# A helical minibinder against the loops and strands of a phage protein

A proline in one loop of the target, a phage protein from Bifidobacterium, was the landmark of this site: side chains from the binder's first and third helices met at its ring. No affinity experiments stand behind this account; the structures and outcomes are all predictions.

Target sequence: MSVFNPPVHPVRTEETLLPLLRGEYPDVSFGSVRNSDDPPRECVLVGDPQGLATPVTQWVRVRLTVIVRRDDGSGDFAAEQHLAADIIRTITMQGCRPPIVSAKLDAGPMRLADGDASPIYCYAVLLMQAAVS

Starting binder: SKEEYIIKILKLMIKLAKLVKKKEGEETAENLMEMFKIFINYAKSGGGNEEEYRFFYKLFHKLYIIAREEEEEENQ

Co-folded model of the target and the binder:
């Protein structure tokens, strides 16, 4: 009789999502860290594993930061909001890509800025279930 | 085939819904039902291939085995 202890291994949902998104949005720069080249359209995607949802799946919070830059470098929130909504729809409509078994919007999209020097960006959180490894 | 795994998964969902609620609690059962809702919509849209559905079947079957073993332990 074994004690059931699920393994504590980070599920790297970025590895599943980034190739999908790069294929769907070739004019958007996707990564897990800000691109220092300040591309005109950018989405930063970071997955944070959480606790178990079921004995075979864990919650993962996926944070999205979408930046669309005008020619002067400022954030264009209307464009950011439209792009973020499209990316969210793509992920939630196609969320059954192993090891991801479900995805839904948890927070946002919302307007944020990290300070005076940063462009305004659109921020959202997706909540996913992913198979435990 | 893809369709064979979909049928297996649907039959398994019926067994799992009641068993998981009983053995794992209502919150876990709600999490599972949310997964099933998303899976059903994905299957209806024609998404996925046989390999992906085999993965989902194995995952849900693993959950069933775990919940069944827990029931057997409690009844002893």
């Amino acid at each position: 009789m074994s004690v059931f202890n699920p393994p504590v291994h980070p599920v790297r949902t970025e590895e599943t999502l980034l190739p999908l998104l790069r294929g769907e949005y070739p004019d958007v720069s996707f990564g897990s860290v800000r691109n220092s080249d300040d591309p005109p359209r950018e989405c930063v995607l970071v997955g944070d594993p959480q606790g178990l949802a079921t004995p075979v799946t864990q919650w993962v919070r996926v944070r999205l930061t979408v930046i669309v830059r005008r020619d002067d470098g400022s954030g264009d929130f209307a464009a950011e909001q439209h792009l973020a909504a499209d990316i969210i729809r793509t992920i939630t409509m196609q969320g059954c890509r192993p090891p991801i078994v479900s995805a839904k919007l948890d927070a946002g999209p919302m307007r944020l800025a990290d300070g005076d020097a940063s462009p305004i960006y659109c921020y959202a959180v997706l909540l996913m279930q992913a198979a435990v490894s | 085939s893809k369709e064979e795994y979909i049928i297996k998964i649907l039959k398994l969902m019926i067994k799992l819904a009641k068993l998981v609620k009983k053995k794992e609690g209502e919150e876990t059962a709600e999490n599972l039902m949310e997964m099933f809702k998303i899976f059903i919509n994905y299957a209806k849209s024609g998404g996925g291939n046989e390999e992906e559905y085999r993965f989902f079947y194995k995952l849900f079957h693993k959950l069933y085995i775990i919940a069944r073993e827990e029931e057997e332990e409690e009844n002893q």

That proline was P55, in the target's A53–V56 loop. A second loop, C96–P99, and strand residues including V101 and A131 also met the binder. Each mutant was made from the running best, initially the starting binder.

## The two loops

Y42L replaced a helix 2 tyrosine that rested against target C96. The predicted effect on binding was strongly unfavorable. The mutant could not be placed reliably on the target, which suggested that leucine lacked the reach or the hydroxyl needed here.

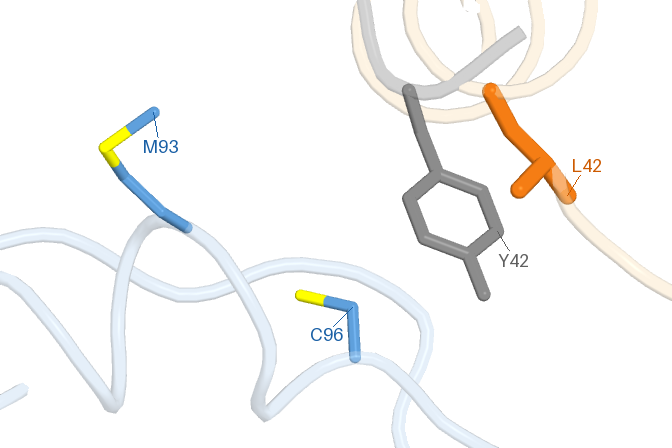
Y42L near target M93 and C96, with the old side chain gray, the new one orange and target residues blue. Each close-up shows one of several predicted models, with close polar atoms joined by dashes; the text goes by what most predictions agree on, which may be fewer bonds.

F55I removed a helix 3 ring that lay against target P98, P99 and A131. Relative to the running best, it greatly weakened the predicted association. No dependable binding mode emerged. Aromatic faces pack well on proline rings, and isoleucine probably could not imitate that fit.

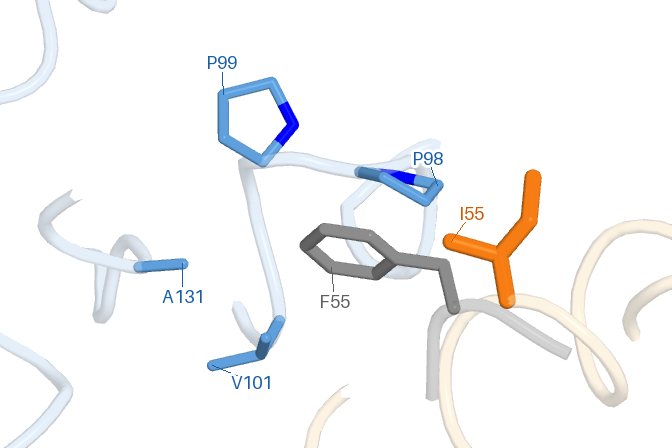
F55I with target P98, P99, V101 and A131.

I66T changed a helix 3 isoleucine that touched target P55. Computed binding afterward was much reduced. The model settled on no clear complex; a smaller, more polar side chain may have covered the proline poorly.

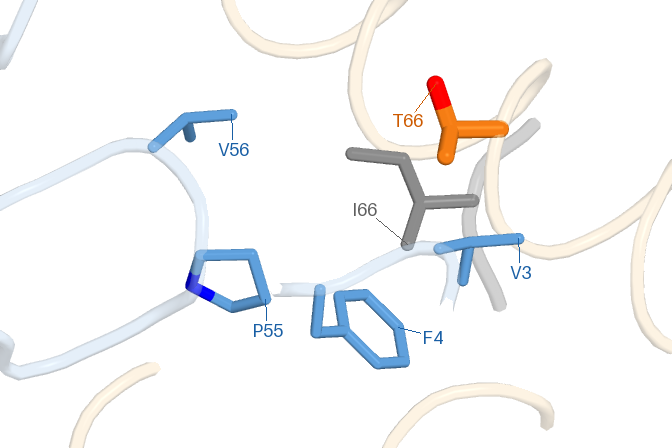
I66T with target V3, F4, P55 and V56.

T28I made the opposite exchange on helix 2, where threonine contacted target T54. Its predicted effect was favorable, and the mutant became the running best. I28 reached both T54 and P55, while binder F56 gained contact with target R97. The added hydrocarbon probably covered the loop more fully.

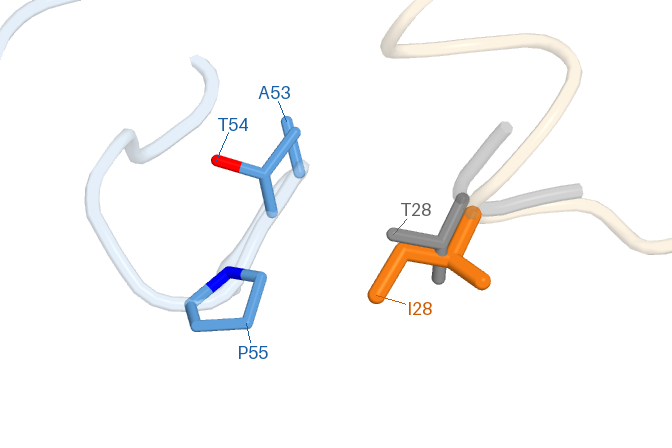
T28I with target A53, T54 and P55.

I66K put lysine in place of the isoleucine against target P55. Compared with the running best, now carrying T28I, the modelled association was far weaker. K66 touched both P55 and V56, so lost contact did not explain the result. Together with I66T, it suggested that this spot disfavored polar groups.

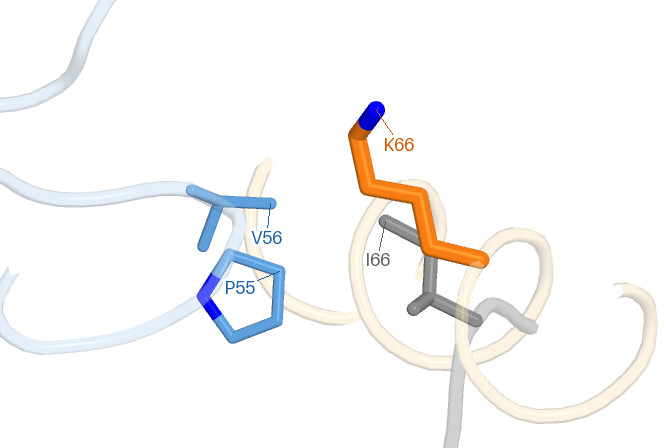
I66K with target P55 and V56.

L63A shortened a helix 3 leucine that spanned target P55 and V56. Predicted binding fell sharply. A63 retained only V56, and binder I28 lost target T54. The leucine's bulk likely helped seat the whole loop between the helices.

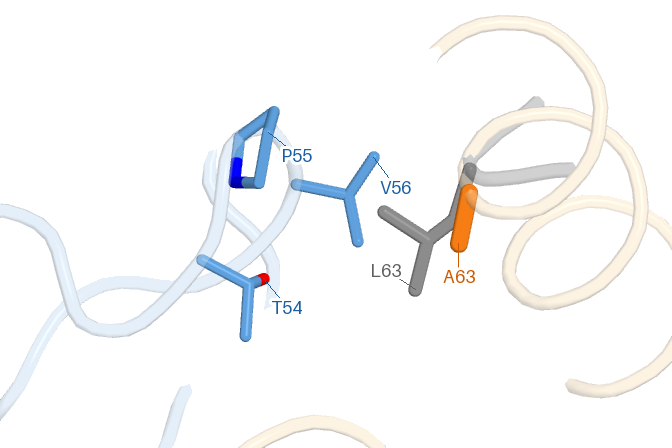
L63A with target T54, P55 and V56.

## The strands and their borders

I38V trimmed a helix 2 residue that sat against target S102. The computed effect was strongly unfavorable for binding. V38 touched C96 and S102, but binder I28 lost target T54, binder E34 lost its salt bridge to target K104, and binder Y42 lost a hydrogen bond to the target's C96 backbone. In this background, the trim may have shifted the helix.

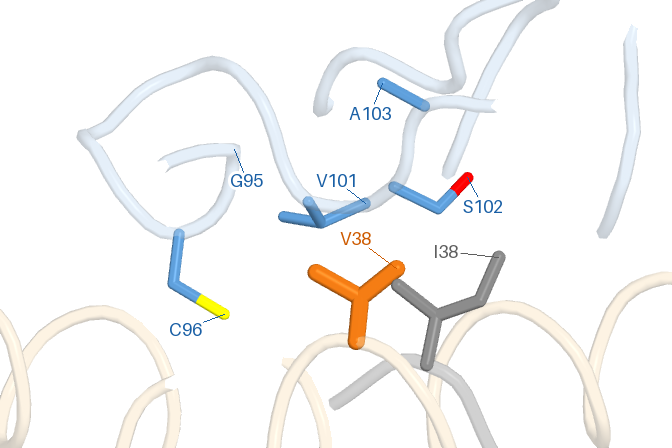
I38V with target C96, V101, S102 and their neighbors.

F55V placed valine where the binder's ring met target P98, P99 and A131. Against the running best, it was predicted to weaken the association greatly. As with isoleucine, no trustworthy placement was found, supporting the inference that this patch needed a broad, flat side chain.

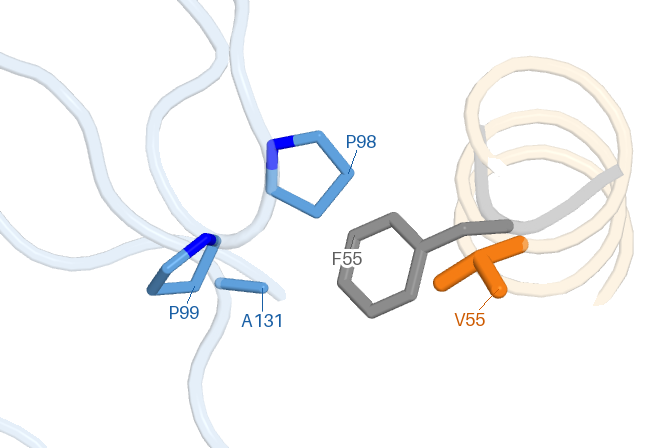
F55V laid onto the earlier design's pose, with target P98, P99 and A131.

L59E introduced glutamate at a helix 3 leucine that contacted target V56 and A131. Expected binding dropped steeply. The arrangement of the complex became uncertain, plausibly because burying a carboxylate among nonpolar groups strips away its water without supplying a partner.

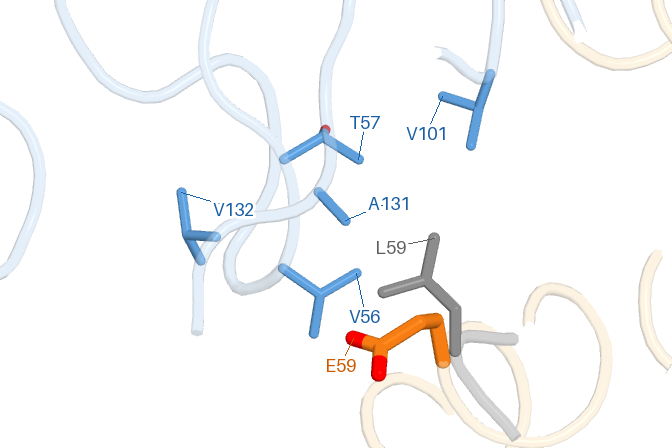
L59E laid onto the earlier design's pose, with target V56, T57, V101, A131 and V132.

K62M exchanged a helix 3 lysine that leaned on target V56. The predicted effect was highly unfavorable. With no reliable complex to inspect, the cause remained unclear. Methionine can mimic lysine's hydrocarbon stem, so the charged tip may have mattered, perhaps to the binder itself.

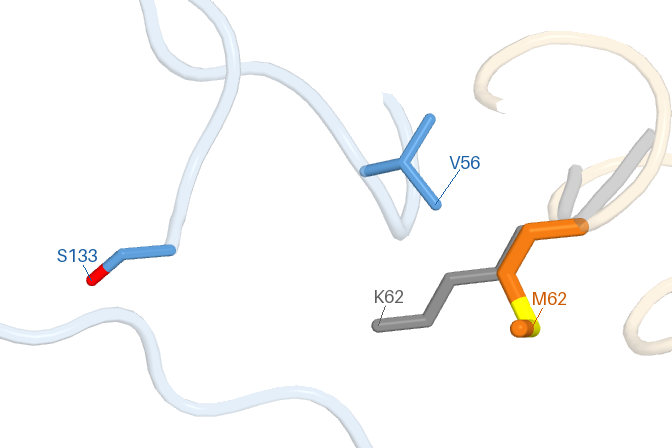
K62M with target V56 and S133.

E34D shortened the helix 2 glutamate that packed against target K104 and formed a salt bridge with it. Relative to the running best, the computed association weakened. D34 kept the bridge but not the packing, while binder I28 lost target P55 and binder F56 lost target R97. Holding the charge pair with a shorter arm may have pulled the binder out of position.

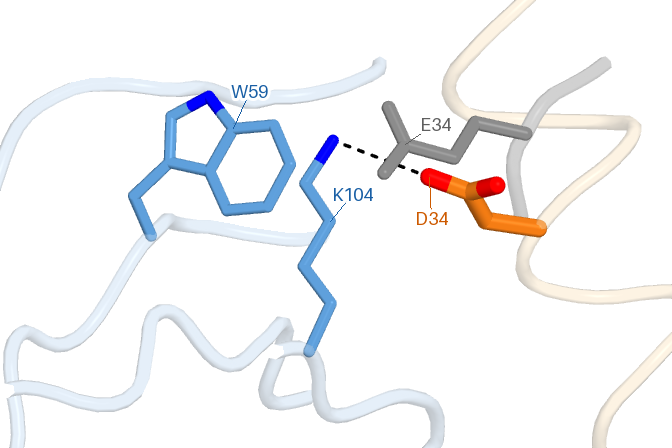
E34D with target W59 and K104.

## Helix 1 and the face of helix 2

E24M changed a helix 1 glutamate that had touched target P55 at the start but had no stable contact in the running best. Predicted binding improved, and the mutation was carried forward with T28I. M24 lay against P55, probably offering a better nonpolar partner. Binder M35 gained target T57, and binder I38 gained target C96 and V101. In exchange, the binder-to-target contacts I28–P55 and M35–Q129 disappeared, as did the E34–K104 salt bridge.

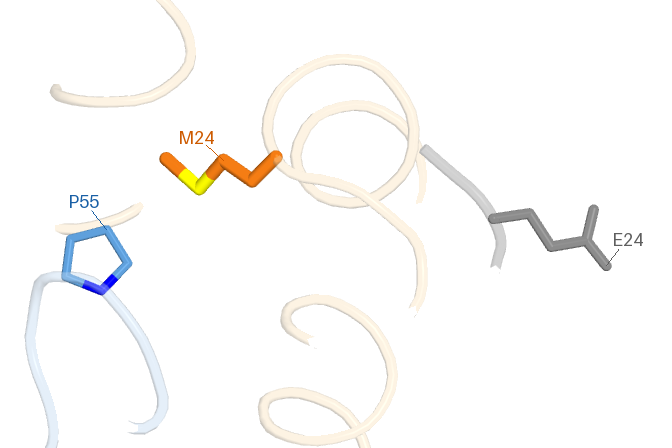
E24M with target P55, the old binder laid onto the new pose.

M35L altered the helix 2 methionine lying on target T57 and V101. The modelled effect on binding was unfavorable. L35 only grazed T54, T57, V101 and Q129. Binder Y42 and F56 gained packing with target C96, but binder I28 lost target T54, and binder N31 lost target W59 and its backbone hydrogen bond to target Q129. Methionine's flexible, unbranched chain probably fitted the strands better.

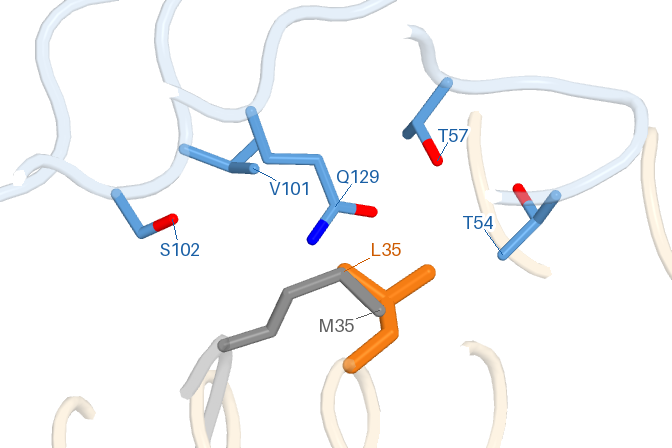
M35L with target T54, T57, V101, S102 and Q129.

M24V substituted valine for the methionine on target P55. Compared with the running best, it greatly weakened the predicted association. V24 made no lasting contact, binder I28 lost target T54, and binder L59 lost target T57 and V101, although binder L32 and M35 gained target T54 and Q129, respectively. Taken with glutamate, this suggested that position 24 needed both length and nonpolar character.

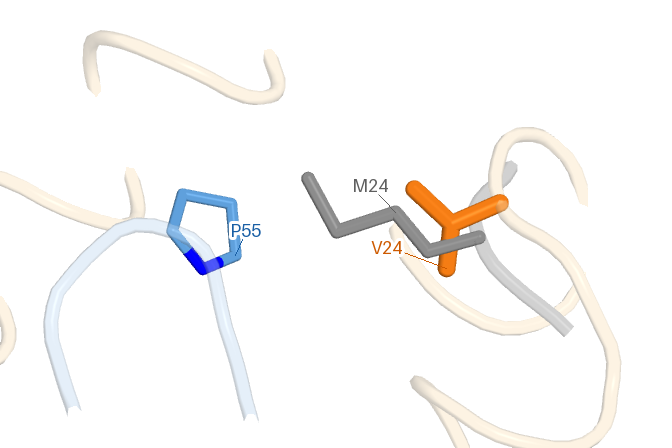
M24V with target P55.

E34K reversed the charge of a binder residue that by then only brushed target V101, S102 and Q129. Computed binding was reduced. K34 sat near target K104, so repulsion was a likely cause, even with no salt bridge left to break.

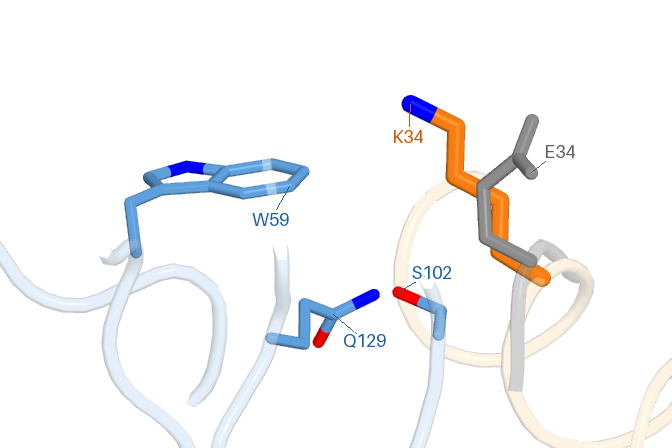
E34K with target W59, S102 and Q129.

L32H replaced a helix 2 leucine that scarcely reached target T54. The predicted effect was strongly unfavorable. H32 made similarly faint contact; binder M35 gained target Q129, and binder I38 lost target V101. These small shifts did not readily explain the result, and the leucine may instead have supported the binder's own fold.

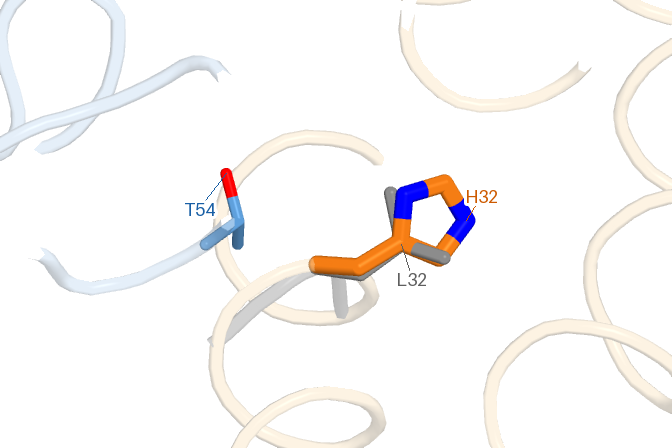
L32H with target T54.

I38V was made again, now alongside M24, with the isoleucine contacting target C96, V101 and S102. Relative to the running best, it strengthened the predicted association and was kept. V38 had the same partners, so the contacts did not explain the gain. The same mutation had fared far worse before E24M, which may have seated helix 2 so that a smaller residue fitted.

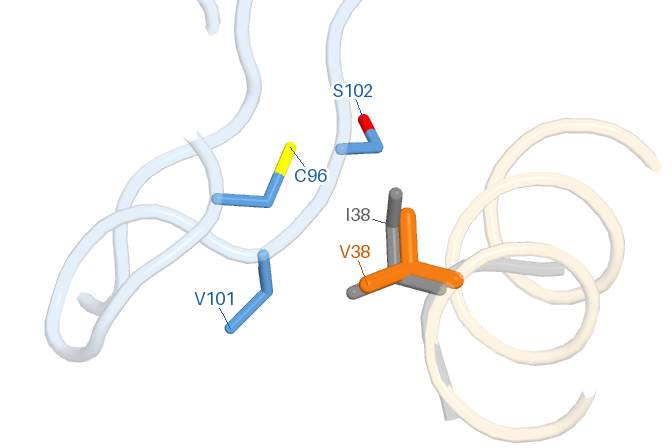
I38V in the M24 background, with target C96, V101 and S102.

## The whole interface

The best design overall was E24M+T28I+I38V, predicted to bind far better than the starting binder, with a confidently modelled interface.

Final binder: SKEEYIIKILKLMIKLAKLVKKKMGEEIAENLMEMFKVFINYAKSGGGNEEEYRFFYKLFHKLYIIAREEEEEENQ

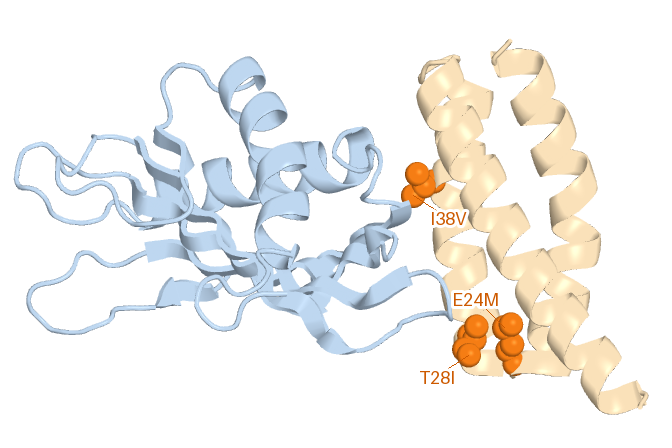
The final complex, with the target pale blue, the binder pale orange and side chains that differ from the start as orange spheres.

The predictions favored nonpolar cover around the target's T54–V56 loop: a long methionine at binder position 24, isoleucines at 28 and 66, and leucines at 59 and 63. At the other loop they favored aromatics, with binder F55 on target P98 and P99, and binder Y42 hydrogen bonding to target R97 and the C96 backbone. Over the strands they preferred flexible M35 and, only once M24 was present, V38. Binder N31 supplied hydrogen bonds to target A53 and Q129, though it was never varied.

The changes to avoid in the binder, by these predictions, were polar or charged residues at 32, 59 and 66, short side chains at 24 and 63, and loss of the rings at 42 and 55. More hydrocarbon was not always preferred: lysine fared better than methionine at 62. Near target K104, binder position 34 did best as glutamate, ahead of both aspartate and lysine.